Substitutions in a minibinder against futalosine hydrolase

The target is futalosine hydrolase from Thermosulfuriphilus ammonigenes.

Target sequence: MSTLLVVPTELEARGLKELGFAPLICGMGPVASAAKVAYELAKHSPNCILLWGLAGAYPGSGLEVPSLVLVTEEFLGDLALCKGEHLEDLAPHLPARRRYPLPEPPRRRVHNLLEKAGLPPILGAGVTVSCVSGTRIRGEILARRFGALIENMEGAAVAQAAELAGVEMVELRVVSNLVEDPPRALWKIEEALSLGVRALQALKEFIR

Starting binder sequence: MKLLPKPTVGLEILGKRLGPDPAKKLKDKLFRKSYGKLLKNILKKFKEEGVTPTKEEKEFIKAVKKLYKEQAAK

Here is the predicted structure of the unmutated complex.
């Protein structure tokens, strides 16, 4: 049985083929990633998807940079009525889905493998956005609204595509930066990618 | 008007993640370890930023630590 490795961009894909992985690059953002994954799953349906990529940690989360987060659920954070920094629910009669719980059995398998490898992740919720949070206040609002640890641009979109195809999913993120005000110029991208590659290598039996 | 105390935001997030039945949530060893690490990091930030938790925050912290201990003993 097969697991499809999915990554957002060429940055996350870098070096993975040389290590024996076959990543699908789904594109950055909810629109590109949902479309690409849904299209590929309609052609060939694996048993599971592993979505791997970078993320920003919300204020107050307690997360360090870099660190591994094994995502328990995704929230579509900016499908809302926006009033400056505030976000409100859309009218109740509108069919707006924002919550995407991720299945526990494959997540537990991944968690056990990471623990065995000495790479214990933090478990927590993520927020998918089309508009990356550029201020601490926006990050605090989203973190409180959803009880979430991290922000990304693909998680809920890929989860929607996996659900439509009846395919299980695991999402693993590496914190590359903090959501802060003003945004820091020095994100720890290379350190995060290095930790992420170590995690992927510990997951080779799951991915294969 | 504003969203001010930084470490108190972390405690609010932890409370939401534990939900209405923290003892049930902490039966799961993996969540217990994860949330324990988050709590330690949040408390470290209180010290580093020189922020004293309120009485309510201290009571919450103590109650959650007690639940960790009780569930870990099983």
């Amino acid at each position: 049985m097969s697991t499809l490795l999915v990554v957002p961009t060429e940055l996350e894909a870098r070096g993975l083929k040389e290590l024996g992985f076959a990543p699908l690059i789904c594109g950055m953002g909810p629109v590109a990633s949902a479309a690409k994954v849904a299209y590929e799953l309609a052609k060939h349906s694996p048993n599971c998807i592993l979505l791997w990529g970078l993320a920003g940690a919300y204020p107050g989360s307690g997360l360090e940079v870099p660190s591994l987060v094994l995502v328990t659920e995704e929230f579509l954070g900016d499908l809302a009525l926006c009033k400056g920094e505030h976000l409100e629910d859309l009218a109740p009669h509108l069919p707006a889905r924002r919550r995407y719980p991720l299945p526990e059995p494959p997540r537990r398998r991944v968690h056990n493998l990471l623990e065995k490898a000495g790479l214990p992740p933090i478990l927590g919720a993520g927020v998918t956005v089309s508009c990356v949070s550029g201020t601490r206040i926006r990050g605090e609002i989203l973190a409180r609204r959803f009880g979430a640890l991290i922000e990304n641009m693909e998680g809920a979109a890929v989860a929607q595509a996996a659900e439509l195809a009846g395919v299980e999913m695991v999402e693993l993120r590496v914190v590359s930066n903090l959501v802060e005000d003003p945004p820091r110029a020095l994100w720890k991208i290379e350190e995060a990618l290095s930790l992420g590659v170590r995690a992927l290598q510990a997951l080779k039996e799951f991915i294969r | 008007m504003k969203l001010l105390p930084k470490p108190t935001v972390g405690l609010e997030i932890l409370g939401k993640r534990l939900g209405p039945d923290p003892a049930k949530k902490l039966k799961d060893k993996l969540f217990r370890k994860s949330y324990g690490k988050l709590l330690k990091n949040i408390l470290k930030k209180f010290k580093e930023e020189g922020v004293t938790p309120t009485k309510e925050e201290k009571e919450f912290i103590k109650a959650v630590k007690k639940l960790y201990k009780e569930q870990a003993a099983k």

All structures and outcomes here are model predictions, not experimental measurements.

The first candidate is L38->K, in binder helix 3, where the leucine packs against target I122 and L149. Scoring it suggests far poorer binding than the starting design, which remains the reference. The model cannot place the variant with confidence, probably because a charge is costly between two hydrophobic side chains.

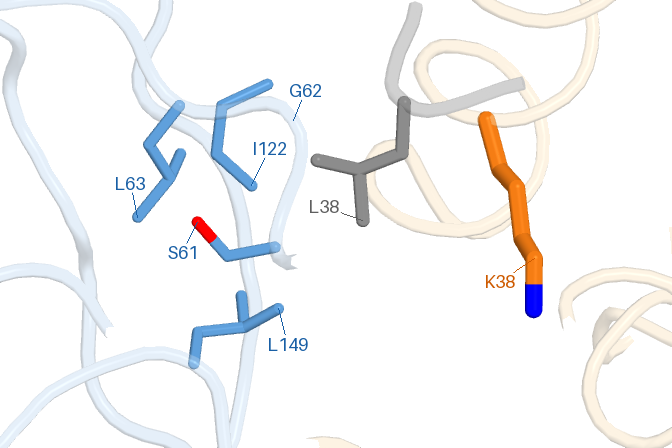
L38->K overlaid on the earlier pose near target I122 and L149, with the old side chain gray, the new one orange and target residues blue. Dashes in these pictures mark polar contacts in a single prediction; the text counts only contacts that most of the models share.

F31->E/L38->M changes two helix 3 residues: F31 rests on target T72 and L123, and L38 on I122 and L149. Binding-wise, the variant is predicted to be severely impaired. No reliable pose emerges. A charge replacing the ring or a poorer fit of methionine could be responsible, and the two cannot be separated.

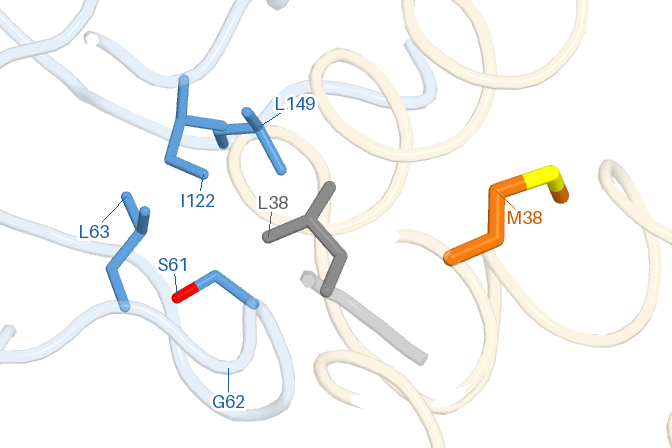
L38->M overlaid on the earlier pose, with target G62, I122 and L149.

L38->F puts an aromatic ring in place of the leucine that meets target I122 and L149. Its predicted affinity is lower than that of the reference. The ring touches target S61 and L149 but not I122, and binder F31 loses T72 and L123. Hydrophobicity alone appears insufficient here; shape matters too.

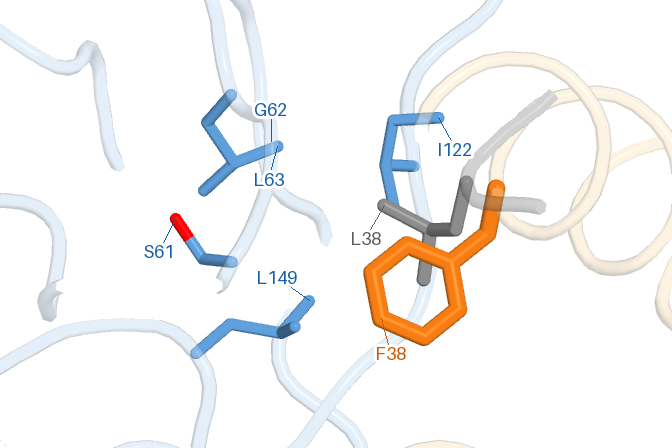
L38->F with target S61, I122 and L149.

S34->W replaces a helix 3 serine that lies against target L123 and hydrogen-bonds to its backbone. Scoring suggests much poorer binding. The complex has no dependable pose. Tryptophan removes the hydroxyl and is probably too large for such a close approach to the target backbone.

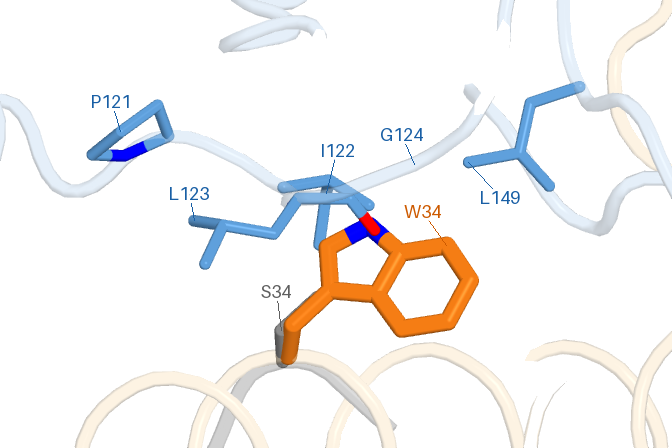
S34->W overlaid on the earlier pose, with target I122, L123 and G124.

E12->M/L30->D alters both binding helices. In helix 1, E12 packs and forms a salt bridge with target R144; in helix 3, L30 rests on target R108 and H111. Binding-wise, the variant is predicted to be improved, and it becomes the reference. M12 keeps the R144 packing without the salt bridge, while D30 touches and hydrogen-bonds to H111. Binder M1 and L3 gain contacts with target I137, though F31 loses its packing. An acid plausibly suits the area around R108 and H111, but neither substitution can be credited alone.

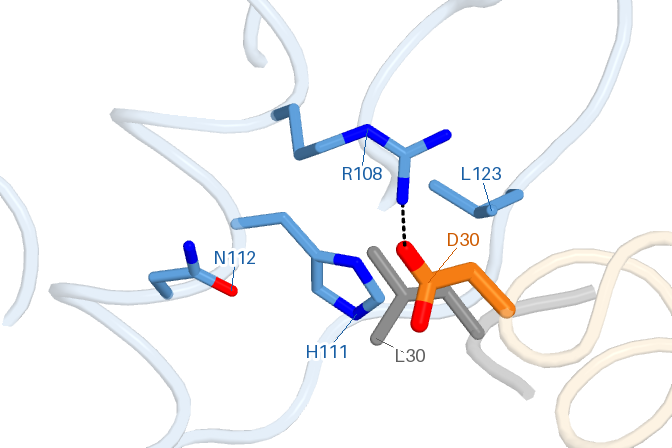
L30->D with target R108 and H111.

K16->R changes a helix 1 lysine lying against target G147. The variant's computed affinity is lower than that of the reference. Arginine adds hydrogen bonds to the backbone of target R144 and R145, but binder R17 loses target L149 and binder D30 loses its bond to H111. The local gain may come at the expense of fit elsewhere.

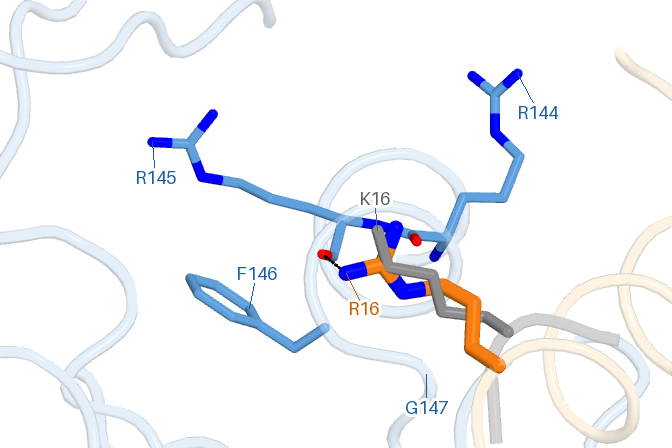
K16->R with target R144, R145 and G147.

K6->E reverses the charge of a helix 1 residue that packs on target R136 and, in the current reference, pairs with target E180. Scoring suggests better binding, and this becomes the reference. E6 only grazes target P59, G60 and R136, while binder I13 gains contact with G60. The benefit is probably electrostatic, since a negative charge now neighbors R136.

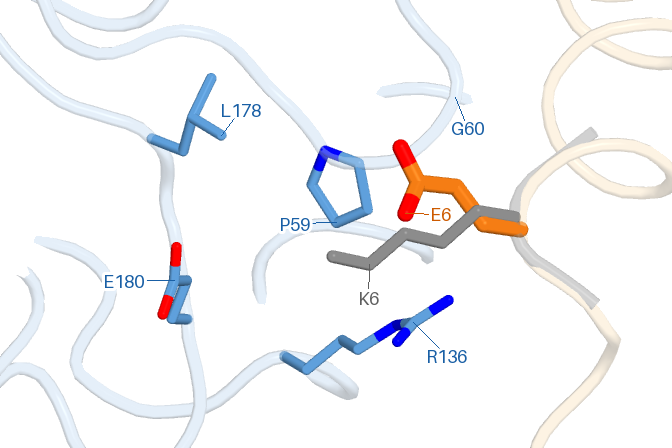
K6->E with target P59, G60, R136 and E180.

Y35->Q changes a helix 3 tyrosine with no lasting target contact. Binding-wise, the variant is predicted to be about unchanged, so it is not kept. Q35 hydrogen-bonds to the backbone of target L123, but binder R17 loses its own bond to that backbone. The exchange may simply cancel out.

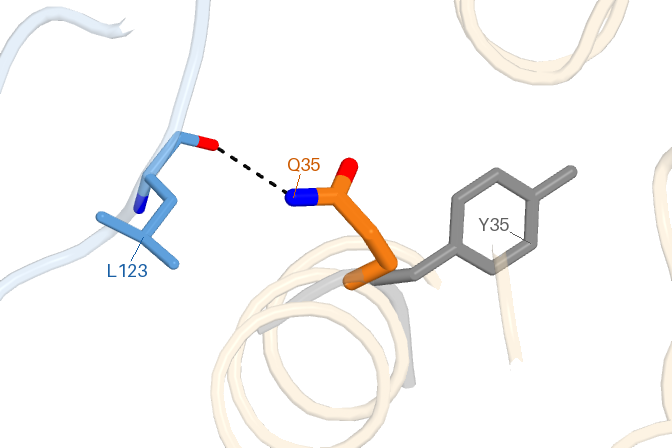
Y35->Q with target L123.

E6->Q removes the charge from the binder glutamate that brushes target P59, G60 and R136. Predicted affinity falls below that of the reference. Q6 packs on R136, and binder I13 loses G60. Since glutamate outperforms both lysine and the similarly sized glutamine, its negative charge is the likely advantage.

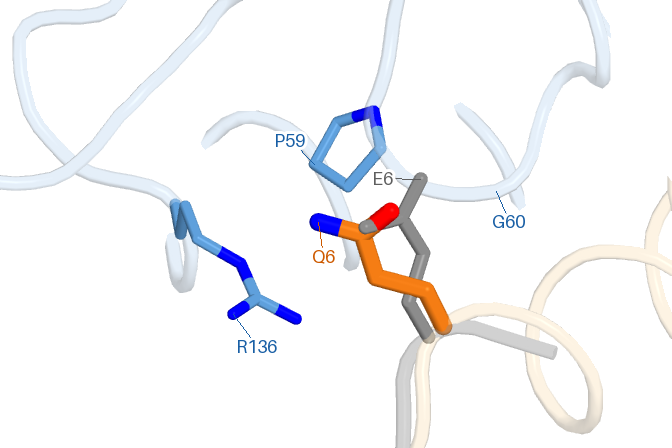
E6->Q with target P59, G60 and R136.

S34->V replaces the binder serine that touches target L123 and bonds to its backbone. Scoring suggests far poorer binding. Valine still touches L123 but cannot make the hydrogen bond, and binder R17 also loses its bond to L123. Together with the tryptophan result, this points to a need for a small side chain with a hydroxyl.

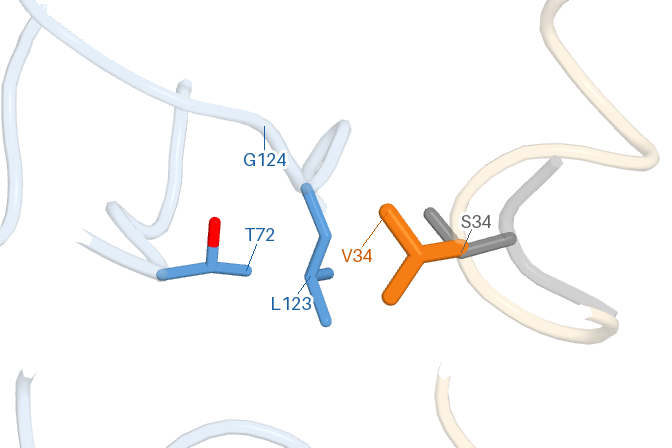
S34->V with target T72, L123 and G124, the old binder overlaid on the new pose.

K16->R/F31->L changes the binder lysine against target G147 and the phenylalanine that now only skims target L123. Binding-wise, the variant is predicted to be impaired. R16 again bonds to the backbone of target R144 and R145, and L31 packs on L123, while binder R17 loses its L123 bond and G147 contact. K16->R is unfavorable by itself, and leucine at 31 does not appear to rescue it.

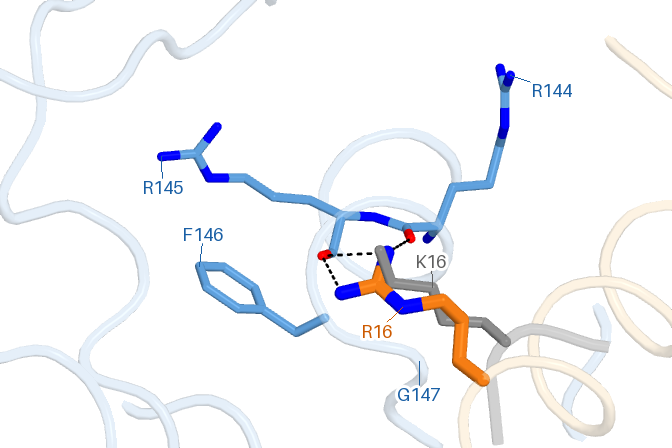
K16->R, from the double substitution, with target R144, R145 and G147.

D30->S replaces the binder aspartate that packs against and hydrogen-bonds to target H111. The variant's modelled affinity is lower than that of the reference. Serine keeps the hydrogen bond but loses the packing, so that bond alone seems insufficient. The missing charge near target R108 may also matter.

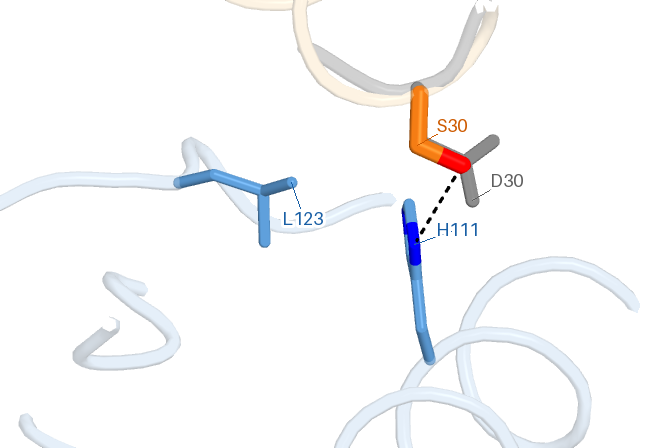
D30->S with target H111 and L123.

L38->P replaces the binder leucine, now seated against target G62, I122 and L149. Scoring suggests much poorer binding. Proline touches G62 and I122 but no longer reaches L149, and binder K37 loses I122. Proline also tends to distort helices, which probably compounds the poor fit.

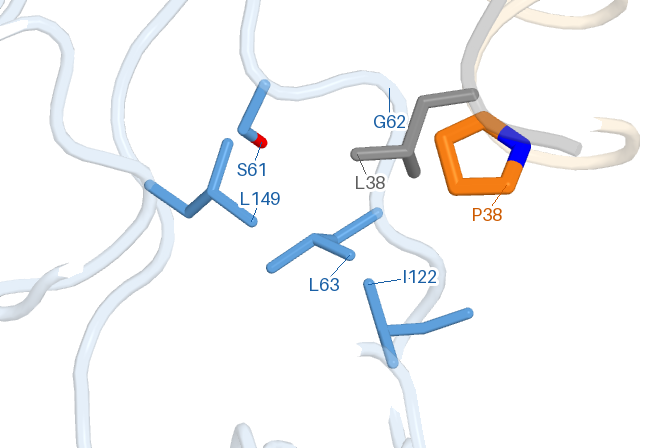
L38->P with target G62, I122 and L149.

R17->Q changes a helix 1 arginine that bonds to the backbone of target L123 and packs on G147 and L149. Binding-wise, the variant is predicted to be improved, and it becomes the reference. Q17 makes only faint contact with target L123, G124, G147 and L149, while binder L4 gains a backbone hydrogen bond to target E140 and packs on E140 and R144. Similar L4 contacts appear in poorer candidates, so the contacts do not readily explain the gain.

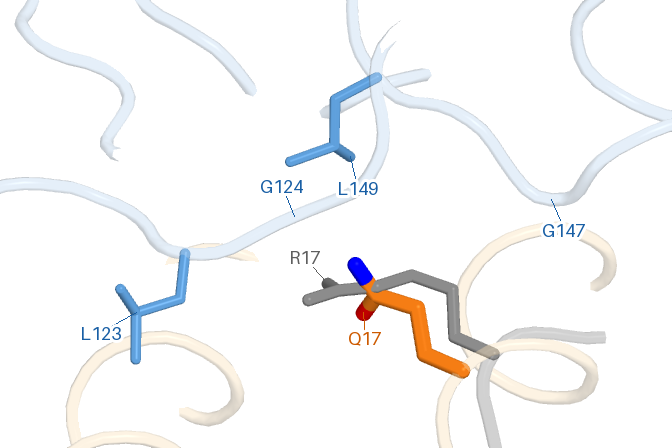
R17->Q with target L123, G124, G147 and L149.

D30->E lengthens the binder aspartate, which now forms a salt bridge with target R108 and rests on H111. Predicted affinity is about the same as that of the reference, and aspartate stays. Glutamate preserves both contacts. Given the serine result, charge seems to matter more here than exact length.

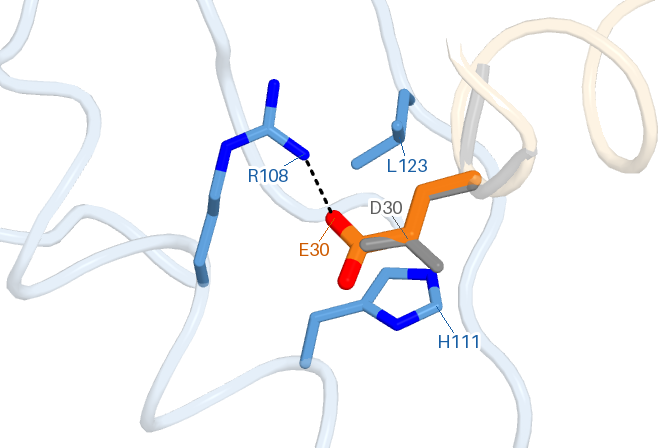
D30->E with target R108 and H111.

D28->S changes a binder loop residue that forms a salt bridge with target R108 but also sits near the like-charged target E104. Scoring suggests poorer binding. Serine has no persistent target contact, and binder D30 loses its own bridge to R108. The attraction to R108 apparently outweighs any repulsion from E104.

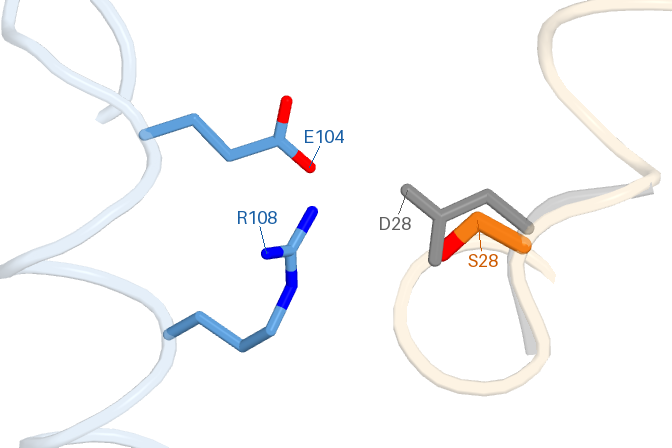
D28->S with target E104 and R108.

E49->K reverses the charge of a helix 3 residue with no stable target contact. Binding-wise, the variant is predicted to be essentially unchanged, and it is not kept. Lysine likewise stays clear of the target, which probably explains the indifference.

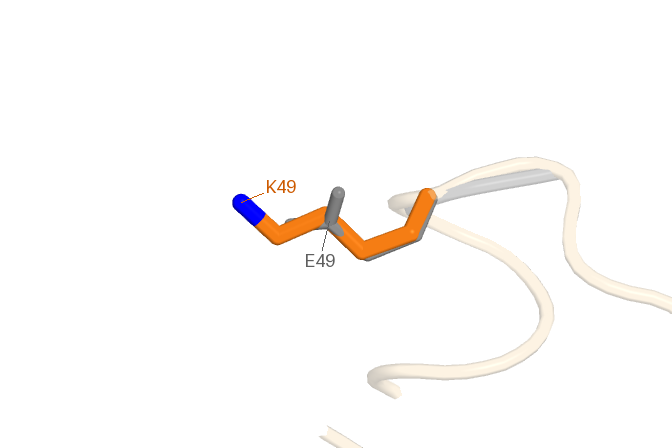
E49->K, with no target residue close enough to be drawn.

I13->M replaces a helix 1 isoleucine that packs on target A143 and G147. The variant's computed affinity is lower than that of the reference. Methionine keeps both contacts and adds target G60, S61 and L149, so lost contacts do not explain the result. The compact, less flexible isoleucine may simply fit with less strain.

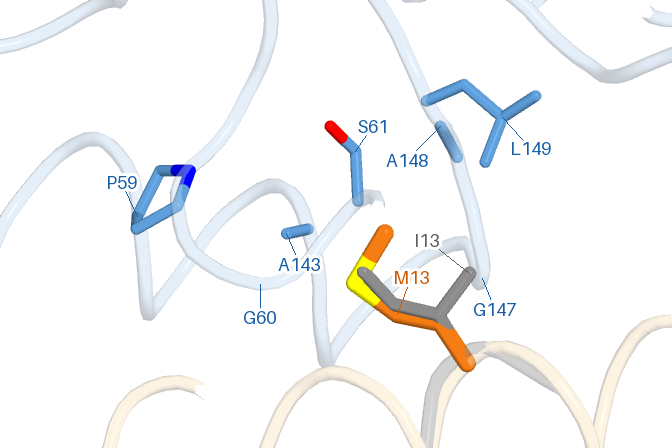
I13->M with target G60, S61, A143, G147 and L149.

The best design overall carries K6->E/E12->M/R17->Q/L30->D. It has a confidently modelled interface and is predicted to bind far better than the starting design.

Final binder sequence: MKLLPEPTVGLMILGKQLGPDPAKKLKDKDFRKSYGKLLKNILKKFKEEGVTPTKEEKEFIKAVKKLYKEQAAK

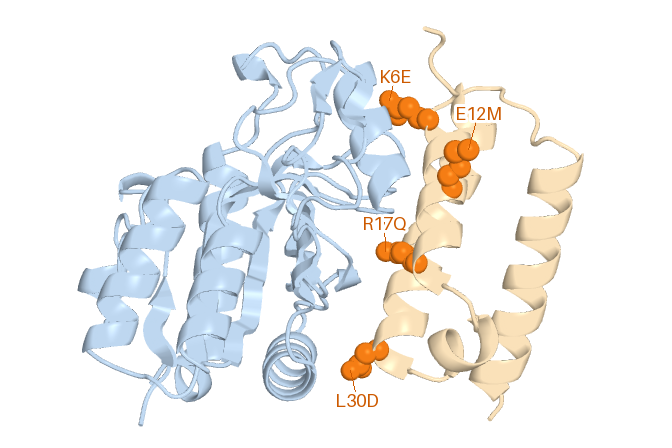
The final complex, with the target pale blue, the binder pale orange and side chains that differ from the start as orange spheres.

The predictions favor a binder whose helix 3 fits closely against the target's I122, L123 and L149. Binder position 38 prefers leucine, which touches target G62, L63, I122 and L149; lysine, phenylalanine and proline all fare worse. Position 34 prefers serine, small enough to approach the L123 backbone and able to hydrogen-bond to it, over valine or tryptophan. Binder K37, N41 and I42 extend this face, though none is varied here.

Around this core, the predictions favor acids facing the target's arginines: glutamate at binder position 6, which pairs with R136 in the final model, aspartate at 28 for R108, and either acid at 30 for R108 and H111. Along helix 1, they favor isoleucine at 13 against target A143 and G147, lysine over arginine at 16, and glutamine over arginine at 17. M12 lies on target R144, although its separate contribution is unknown, as is that of the binder's N-terminal loop along target R136, I137 and E140. Positions 35 and 49 tolerate the substitutions tried.

The changes to avoid, by these predictions, are charge, a ring or proline at 38, loss of the small hydroxyl side chain at 34, and neutralizing the acids at 6, 28 or 30. Extra contacts from a longer side chain, as at 13 and 16, do not by themselves raise predicted affinity.